# Nanobody replacements against a Paenibacillus DUF6908 domain-containing protein

Target sequence: MDGKTRYDRINELLGGNLRNMFVEGGHTKLVSKPYMDLSIEVIGPNVISLTHYYELNGDLVPDPDMEVIIHLEEETAEALSYQDTYVYRRVDDDGKVDERAKRELNYFLGVWLNNLKEQGFTYENRVL

Starting nanobody, numbered sequentially along the chain: QVQLQESGGGLVMTGGSLRLSCAVSGRTDDRNAMAWFRQAPGKEREFVSGMNLLIDSTYSADSVKDRFTISRDKTKNTVYLQMNSLKPEDTAVYYCAADDGKQIGGIPLPSRYNYWGQGTQVTVSS

Structure prediction before any mutation:
């Protein structure tokens, strides 16, 4: 999955509102039973988080949380980081691109976006 | 579709080592995660160690993280659990689990996994 397809899939999850989300700031939560809830949140200039949550003893556990940079002019999306309870990985390490991390995290993001589509996550299923 | 077969269990003395194997047969290219769980008599099934196959990352429960190591042989479609410094509290039936490639996240959750082996008994004697 290339950067343009990743962008299009994220924008589709947001009902075409990805650009507007950077103007207004915000958070969108999507639900598709029986799968883990998905949160999409603006966390910085042109950066969003994609996060699945599950409940454990009444607590919400983020697993995984990915930071994704959005290139609005090119309409592309790229992974910046991956985190869960056990693992943290970044594409950028002290200003140097880790090319292995870049390939692997963008591959992972592509698989995730395909899973989300197959699982029926849509903007119409958002929680207001 | 996917069958999992554990092997390598048995009786071992406290402080000893065992290596469990989980052979995967059937469709072997449709997985995002594999994990080991264990269940002692009268207890709930608990997460031991798992692997995110998409990024080759490994995960272990705090109780075993210094002693147990999960690994895989990509060419044999086999996942291993190396168990060192075994204790009597490690006595359990050990289960291998795999997903169907349609979910991500939640590596420690039993409900995350679609396929389970029959289990292999590990008994650690004092």
């Amino acid at each position: 999955m290339d950067g343009k397809t990743r962008y299009d899939r994220i924008n589709e999850l947001l009902g075409g509102n990805l650009r507007n989300m950077f103007v207004e700031g915000g958070h969108t939560k999507l639900v598709s039973k029986p799968y883990m809830d998905l949160s999409i949140e603006v966390i910085g200039p042109n950066v969003i988080s994609l996060t699945h949550y599950y409940e454990l003893n009444g607590d919400l556990v983020p697993d995984p949380d990915m930071e994704v940079i959005i290139h609005l002019e090119e309409e592309t999306a790229e992974a910046l980081s991956y985190q869960d309870t056990y693992v943290y990985r970044r594409v950028d390490d002290d200003g140097k691109v880790d090319e292995r991390a870049k390939r692997e995290l963008n591959y992972f993001l592509g698989v995730w976006l395909n899973n989300l589509k197959e699982q029926g996550f849509t903007y119409e299923n958002r929680v207001l | 579709q996917v069958q999992l077969q554990e092997s390598g269990g048995g009786l071992v003395m406290t402080g000893g080592s065992l290596r469990l194997s989980c052979a995967v047969s059937g469709r072997t290219d449709d997985r995002n995660a594999m994990a080991w769980f264990r269940q002692a008599p009268g207890k709930e099934r608990e997460f031991v160690s798992g692997m995110n196959l998409l990024i080759d990352s490994t995960y272990s429960a705090d109780s075993v993280k210094d002693r147990f190591t999960i690994s895989r042989d990509k060419t044999k479609n086999t996942v291993y659990l190396q168990m060192n410094s075994l204790k009597p509290e490690d006595t359990a039936v050990y289960y291998c689990a795999a997903d169907d490639g349609k979910q991500i996240g939640g590596i420690p959750l039993p409900s995350r996994y679609n396929y389970w082996g029959q289990g292999t008994q590990v008994t650690v004697s004092s």

All structures and binding changes here are computed predictions, unconfirmed by measurement.

## Isoleucine 55 to valine, threonine 58 to isoleucine

Carrying these replacements, the binder is predicted to bind less well than its parent sequence, the starting design. In CDR2, the shorter Val55 keeps target Phe108 but loses Tyr82, and binder Gly101 loses its backbone hydrogen bond to target Asn115. Neither residue at 58 makes steady contact, so lost packing at 55 is the likelier cause.

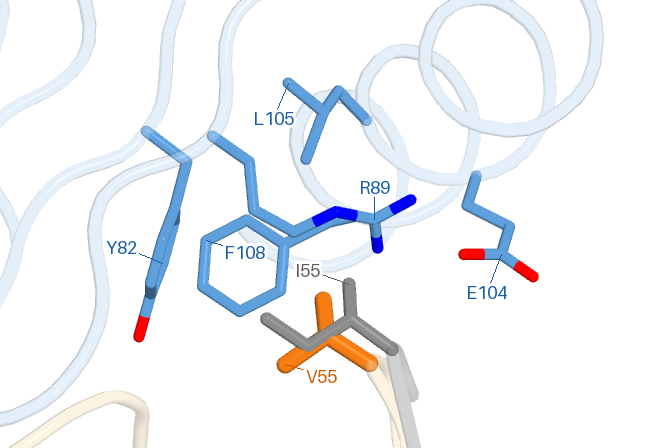
Isoleucine 55 (gray, old) to valine (orange, new), with target Tyr82 and Phe108 (blue). Throughout, dashed lines are the polar contacts of just the one model drawn; the text counts only contacts that most of the models share.

## Isoleucine 55 to threonine, proline 108 to alanine

Here Thr55 and Ala108 are examined, and predicted binding is diminished. Thr55 touches target Glu104 and Phe108 but gives up Tyr82, while Ala108 in CDR3 keeps proline's contact with target Tyr86. A small polar residue may suit the aromatic surface around position 55 poorly.

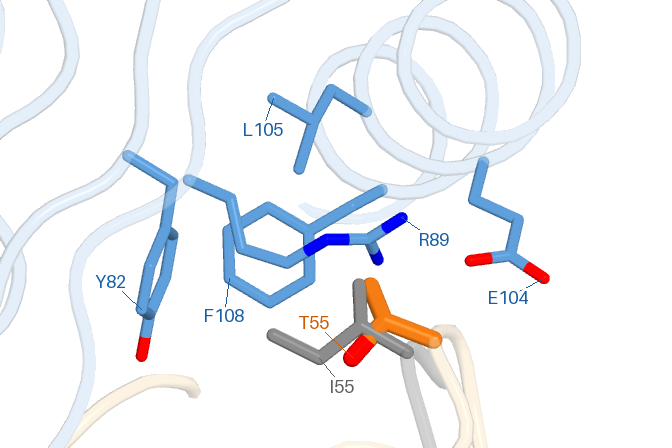
Isoleucine 55 to threonine, with target Tyr82, Glu104 and Phe108.

## Glutamine 103 to leucine, isoleucine 104 to leucine

Against the parent sequence, this CDR3 variant likely loses on binding. Position 103 still meets target Tyr35, and 104 still meets Pro64, Phe108 and Trp112. Salt bridges even appear elsewhere, so the contacts do not explain the loss.

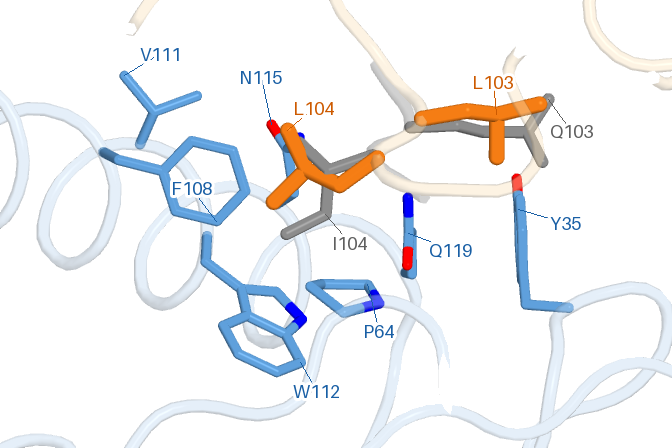
Glutamine 103 and isoleucine 104 to leucine, with target Tyr35, Pro64 and Trp112.

## Serine 57 to alanine, tyrosine 59 to isoleucine

There is reason to expect that these CDR2 replacements leave binding about the same. Ala57 stays against target Val87, while Ile59 keeps Tyr86 but loses Val87 and the hydrogen bond to Asp84. New contacts, including a salt bridge from binder Asp56 to target Arg100, may compensate. The parent sequence is retained.

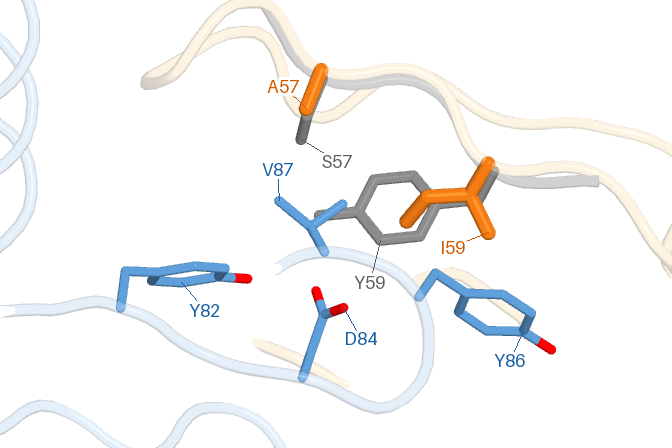
Serine 57 to alanine and tyrosine 59 to isoleucine, with target Asp84, Tyr86 and Val87.

## Aspartate 56 to asparagine, lysine 102 to glutamine

Carrying Asn56 and Gln102, the binder improves on the parent sequence in predicted binding. Asp56 has no steady contact, whereas Asn56 hydrogen-bonds to target Glu104, plausibly because an amide can donate to a carboxylate that aspartate would repel. Position 102 keeps its backbone bond to target Gln119. Binder Leu54 gains target Tyr107, and the binder's Ile55 backbone bonds to target Arg89. Both replacements enter the parent sequence.

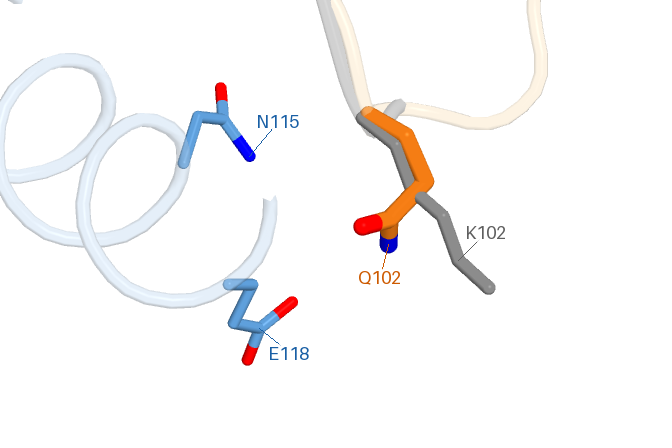
Lysine 102 to glutamine, with target Asn115 and Glu118.

## Leucine 54 to phenylalanine, glycine 105 to leucine

Here Phe54 and Leu105 are examined. Predicted binding is greatly diminished, and the binder cannot be placed reliably. In the parent sequence, Leu54 rests on the target helix at Tyr107, Phe108 and Val111, while Gly105 grazes target Met36, Asp63 and Pro64. There may be no room for a side chain at 105.

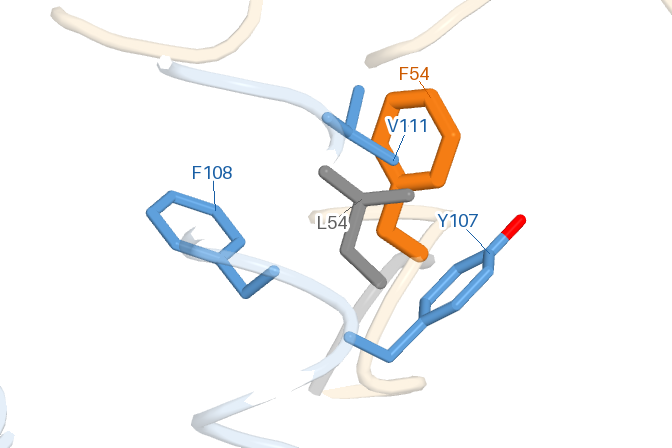
Leucine 54 to phenylalanine, with target Tyr107, Phe108 and Val111.

## Isoleucine 104 to tyrosine, leucine 109 to methionine

Against the parent sequence, this pair likely loses heavily on binding. Tyr104 keeps isoleucine's contacts and adds a hydrogen bond to target Asn115, while position 109 shifts from target Tyr54 to Leu56. That shift, or tyrosine's bulk, may outweigh the new bond.

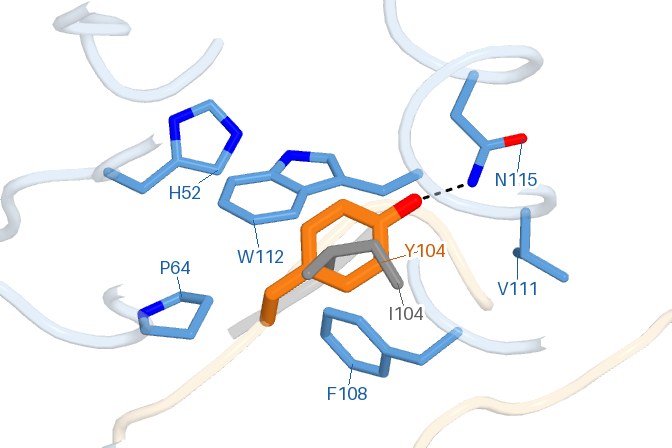
Isoleucine 104 to tyrosine, with target Pro64, Trp112 and Asn115.

## Isoleucine 55 to glutamine, tyrosine 59 to threonine

There is reason to expect much weaker binding from this variant. Gln55 hydrogen-bonds to target Arg89 but leaves Phe108, and Thr59 retains only target Tyr86. Bonds to target Glu104 and Asn115 also disappear, suggesting that these polar replacements loosen the wider interface.

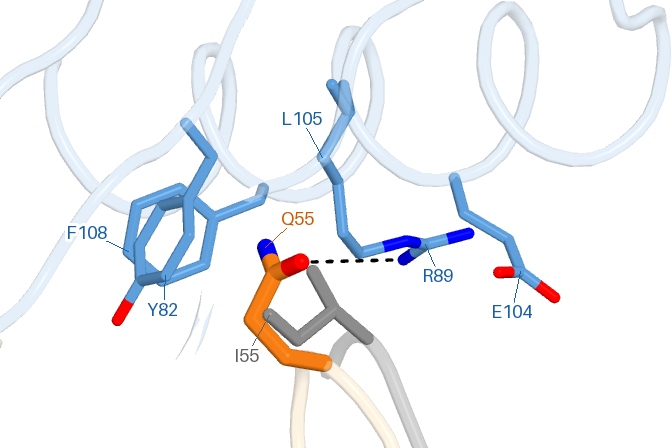
Isoleucine 55 to glutamine, with target Tyr82, Arg89 and Phe108.

## Leucine 54 to tyrosine, glycine 105 to histidine

Carrying Tyr54 and His105, the binder is predicted to be severely impaired relative to the parent sequence. No trustworthy bound arrangement emerges. A ring again replaces leucine at the target helix while glycine gains a side chain, so crowding at either site is possible.

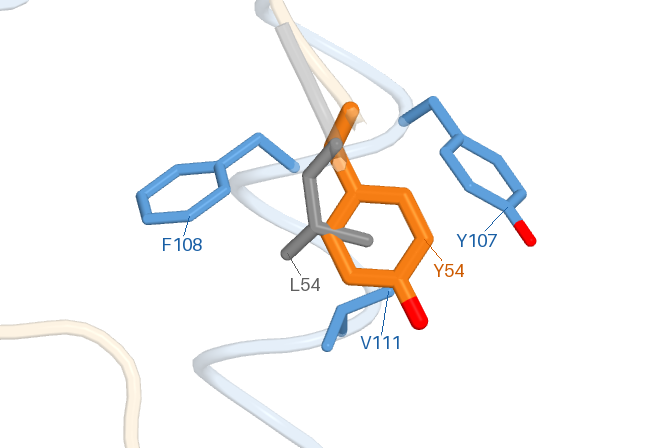
Leucine 54 to tyrosine, with target Tyr107, Phe108 and Val111.

## Tyrosine 59 to tryptophan, isoleucine 104 to lysine

Here Trp59 and Lys104 are examined, and computed binding falls sharply. The complex is too uncertain to yield contacts. Lysine would bring a charge among target Pro64, Phe108 and Trp112, and tryptophan may not fit tyrosine's place beside target Asp84.

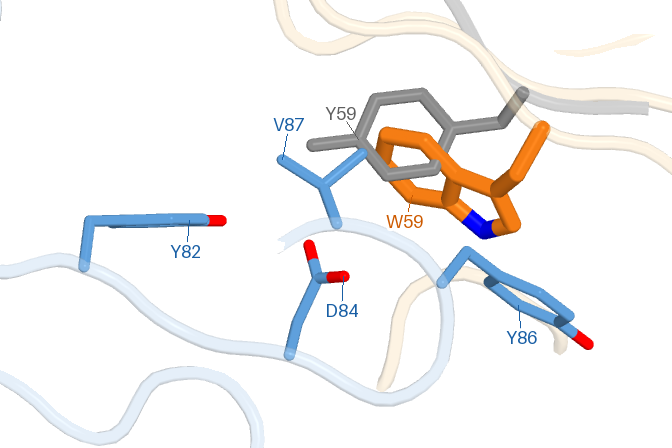
Tyrosine 59 to tryptophan, with target Asp84, Tyr86 and Val87.

## Leucine 54 to methionine, tyrosine 59 to phenylalanine

Against the parent sequence, this variant likely loses on binding by a wide margin. Met54 keeps leucine's helix contacts, while Phe59, lacking the hydroxyl, loses target Asp84 and Val87. The Ile59 variant sheds the same contacts without a predicted penalty, so their loss is an incomplete explanation.

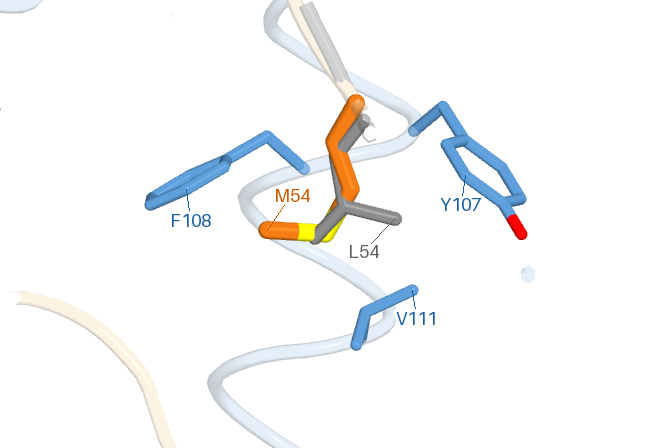
Leucine 54 to methionine, with target Tyr107, Phe108 and Val111.

## Leucine 54 to phenylalanine, isoleucine 55 to phenylalanine

There is reason to expect that these rings weaken binding. Both keep their packing partners, and Phe55 adds target Leu105, but the hydrogen bonds to target Arg89 and Glu104 vanish. The extra bulk may displace CDR2.

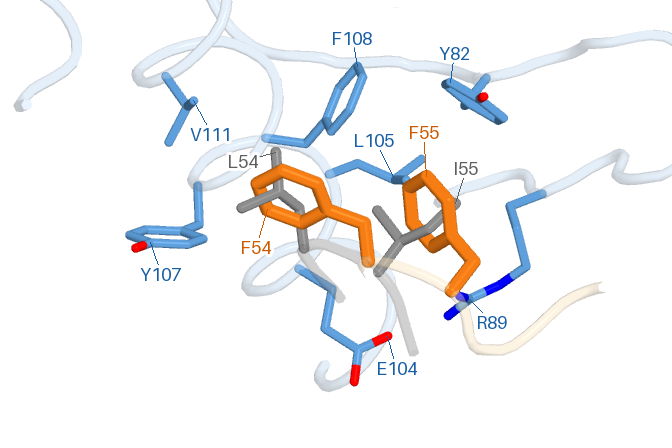
Leucine 54 and isoleucine 55 to phenylalanine, with target Tyr82, Leu105 and Phe108.

## Leucine 54 to isoleucine, tyrosine 59 to leucine

Carrying Ile54 and Leu59, the binder falls far below the parent sequence in modelled binding. Ile54 still meets the helix, but Leu59 holds only target Tyr86. Neighboring bonds to target Arg89 and Glu104 go too, hinting that altered side-chain shapes disturb the whole loop.

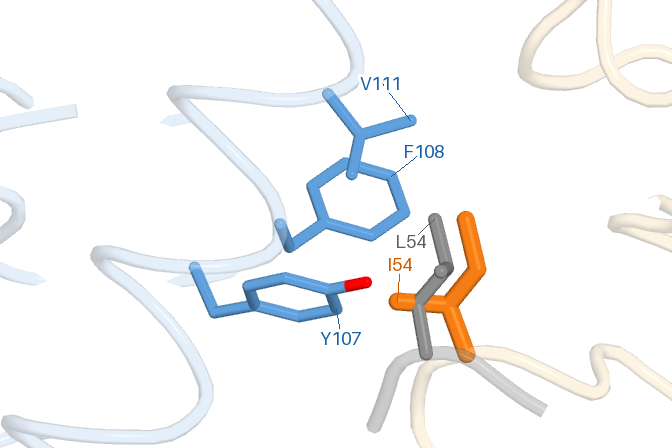
Leucine 54 to isoleucine, with target Tyr107, Phe108 and Val111.

## Glutamine 102 to tyrosine, isoleucine 104 to histidine

Here Tyr102 and His104 are examined, and predicted binding is enhanced. Tyr102 keeps the backbone bond to target Gln119 and now lies against Asn115. His104 preserves isoleucine's contacts, adds target Val111 and hydrogen-bonds to Asn115, perhaps fitting more easily than the larger tyrosine. Either replacement could be responsible, and both join the parent sequence.

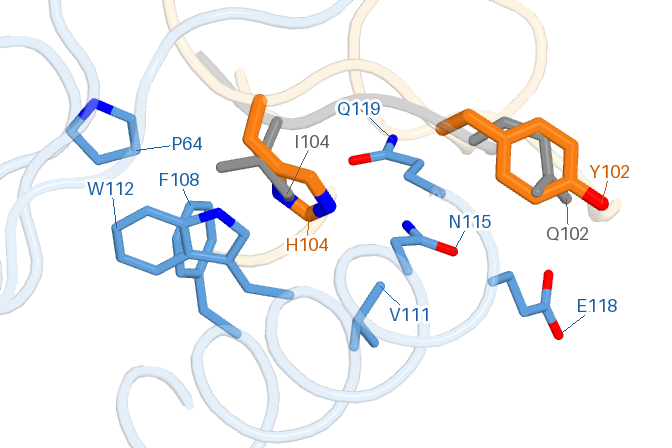
Glutamine 102 to tyrosine and isoleucine 104 to histidine, with target Trp112, Asn115 and Gln119.

## Isoleucine 55 to glycine, proline 108 to glycine

Against the parent sequence, these glycines likely lose badly on binding, and the binder's placement becomes uncertain. They remove side chains that cover target Tyr82, Phe108 and Tyr86, and probably make both loops more flexible and costlier to order.

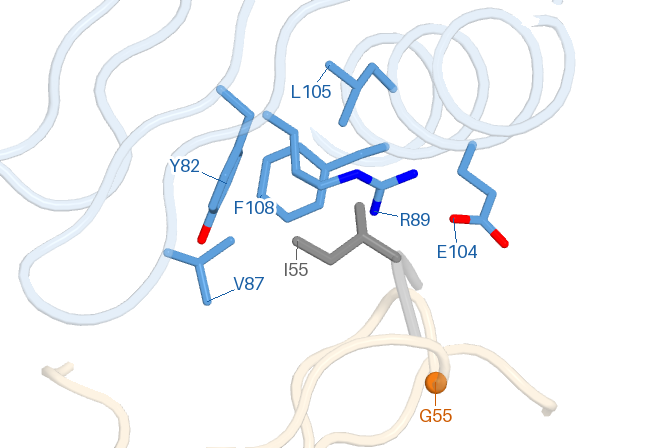
Isoleucine 55 to glycine, overlaid on the parent sequence's pose, with target Tyr82 and Phe108.

## Histidine 104 to valine, arginine 112 to phenylalanine

There is reason to expect that this pair strengthens binding. Val104 keeps target Pro64, Phe108 and Trp112 but gives up Val111 and the Asn115 bond. Binder position 112, in CDR3, has no steady contact before or after. Binder Tyr102 leaves target Asn115, while framework Phe47 gains target Tyr86. These contacts do not clearly explain the gain. Both replacements are carried forward.

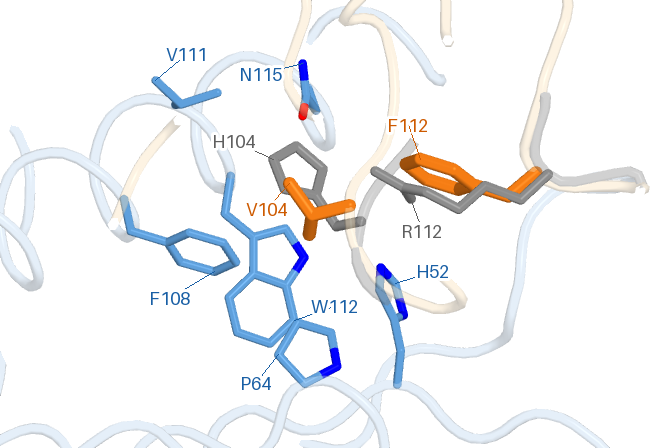
Histidine 104 to valine and arginine 112 to phenylalanine, with target Pro64, Phe108 and Trp112.

## Leucine 54 to tryptophan, isoleucine 55 to methionine

Carrying Trp54 and Met55, the binder is expected to bind far less well than the parent sequence. Both retain their packing partners, and Met55 reaches target Leu105, but the bonds to target Arg89 and Glu104 are lost. As with the paired phenylalanines, bulk may push CDR2 out of position.

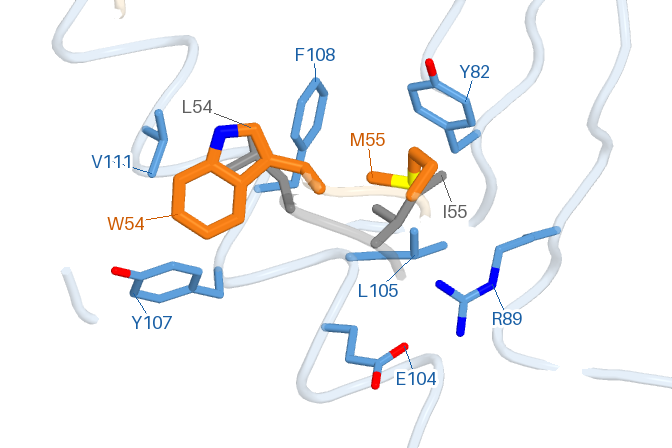
Leucine 54 to tryptophan and isoleucine 55 to methionine, with target Arg89, Leu105 and Phe108.

## What this target wants from a binder

The best design carries Asn56, Tyr102, Val104 and Phe112, and is predicted to bind far better than the start.

Final sequence: QVQLQESGGGLVMTGGSLRLSCAVSGRTDDRNAMAWFRQAPGKEREFVSGMNLLINSTYSADSVKDRFTISRDKTKNTVYLQMNSLKPEDTAVYYCAADDGYQVGGIPLPSFYNYWGQGTQVTVSS

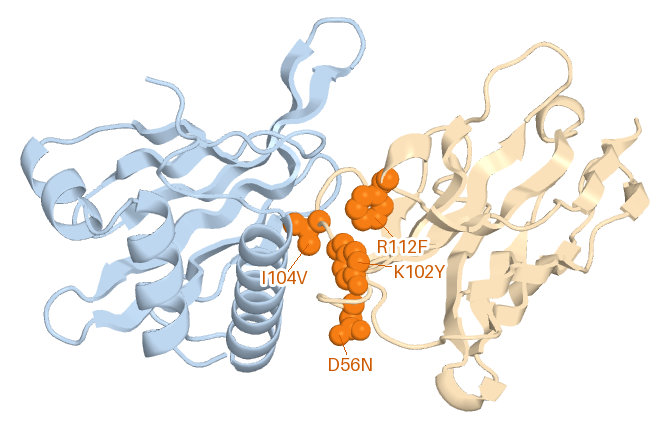
The final complex, with the target pale blue, the binder pale orange and the replaced side chains as orange spheres.

Because replacements come in pairs, preferences at single positions are inferences. In CDR2, the predictions favor medium aliphatic residues, Leu54 and Ile55, around target Phe108, and a neutral hydrogen-bond donor at 56 facing target Glu104. They favor keeping Tyr59 against target Asp84, Tyr86 and Val87, although one isoleucine variant ties.

In CDR3, they favor a compact, uncharged residue at 104 against target Pro64, Phe108 and Trp112. Binder Pro108 and Leu109 cover target Tyr86 and Tyr54, while the backbones of binder residues 101, 102 and 106 bond to target Asn115, Gln119 and Asp63, respectively.

The predictions disfavor variants that enlarge 54 and 55, make 55 smaller or polar, put lysine or tyrosine at 104, or add bulk at Gly105. An extra contact alone is a poor guide to better predicted binding.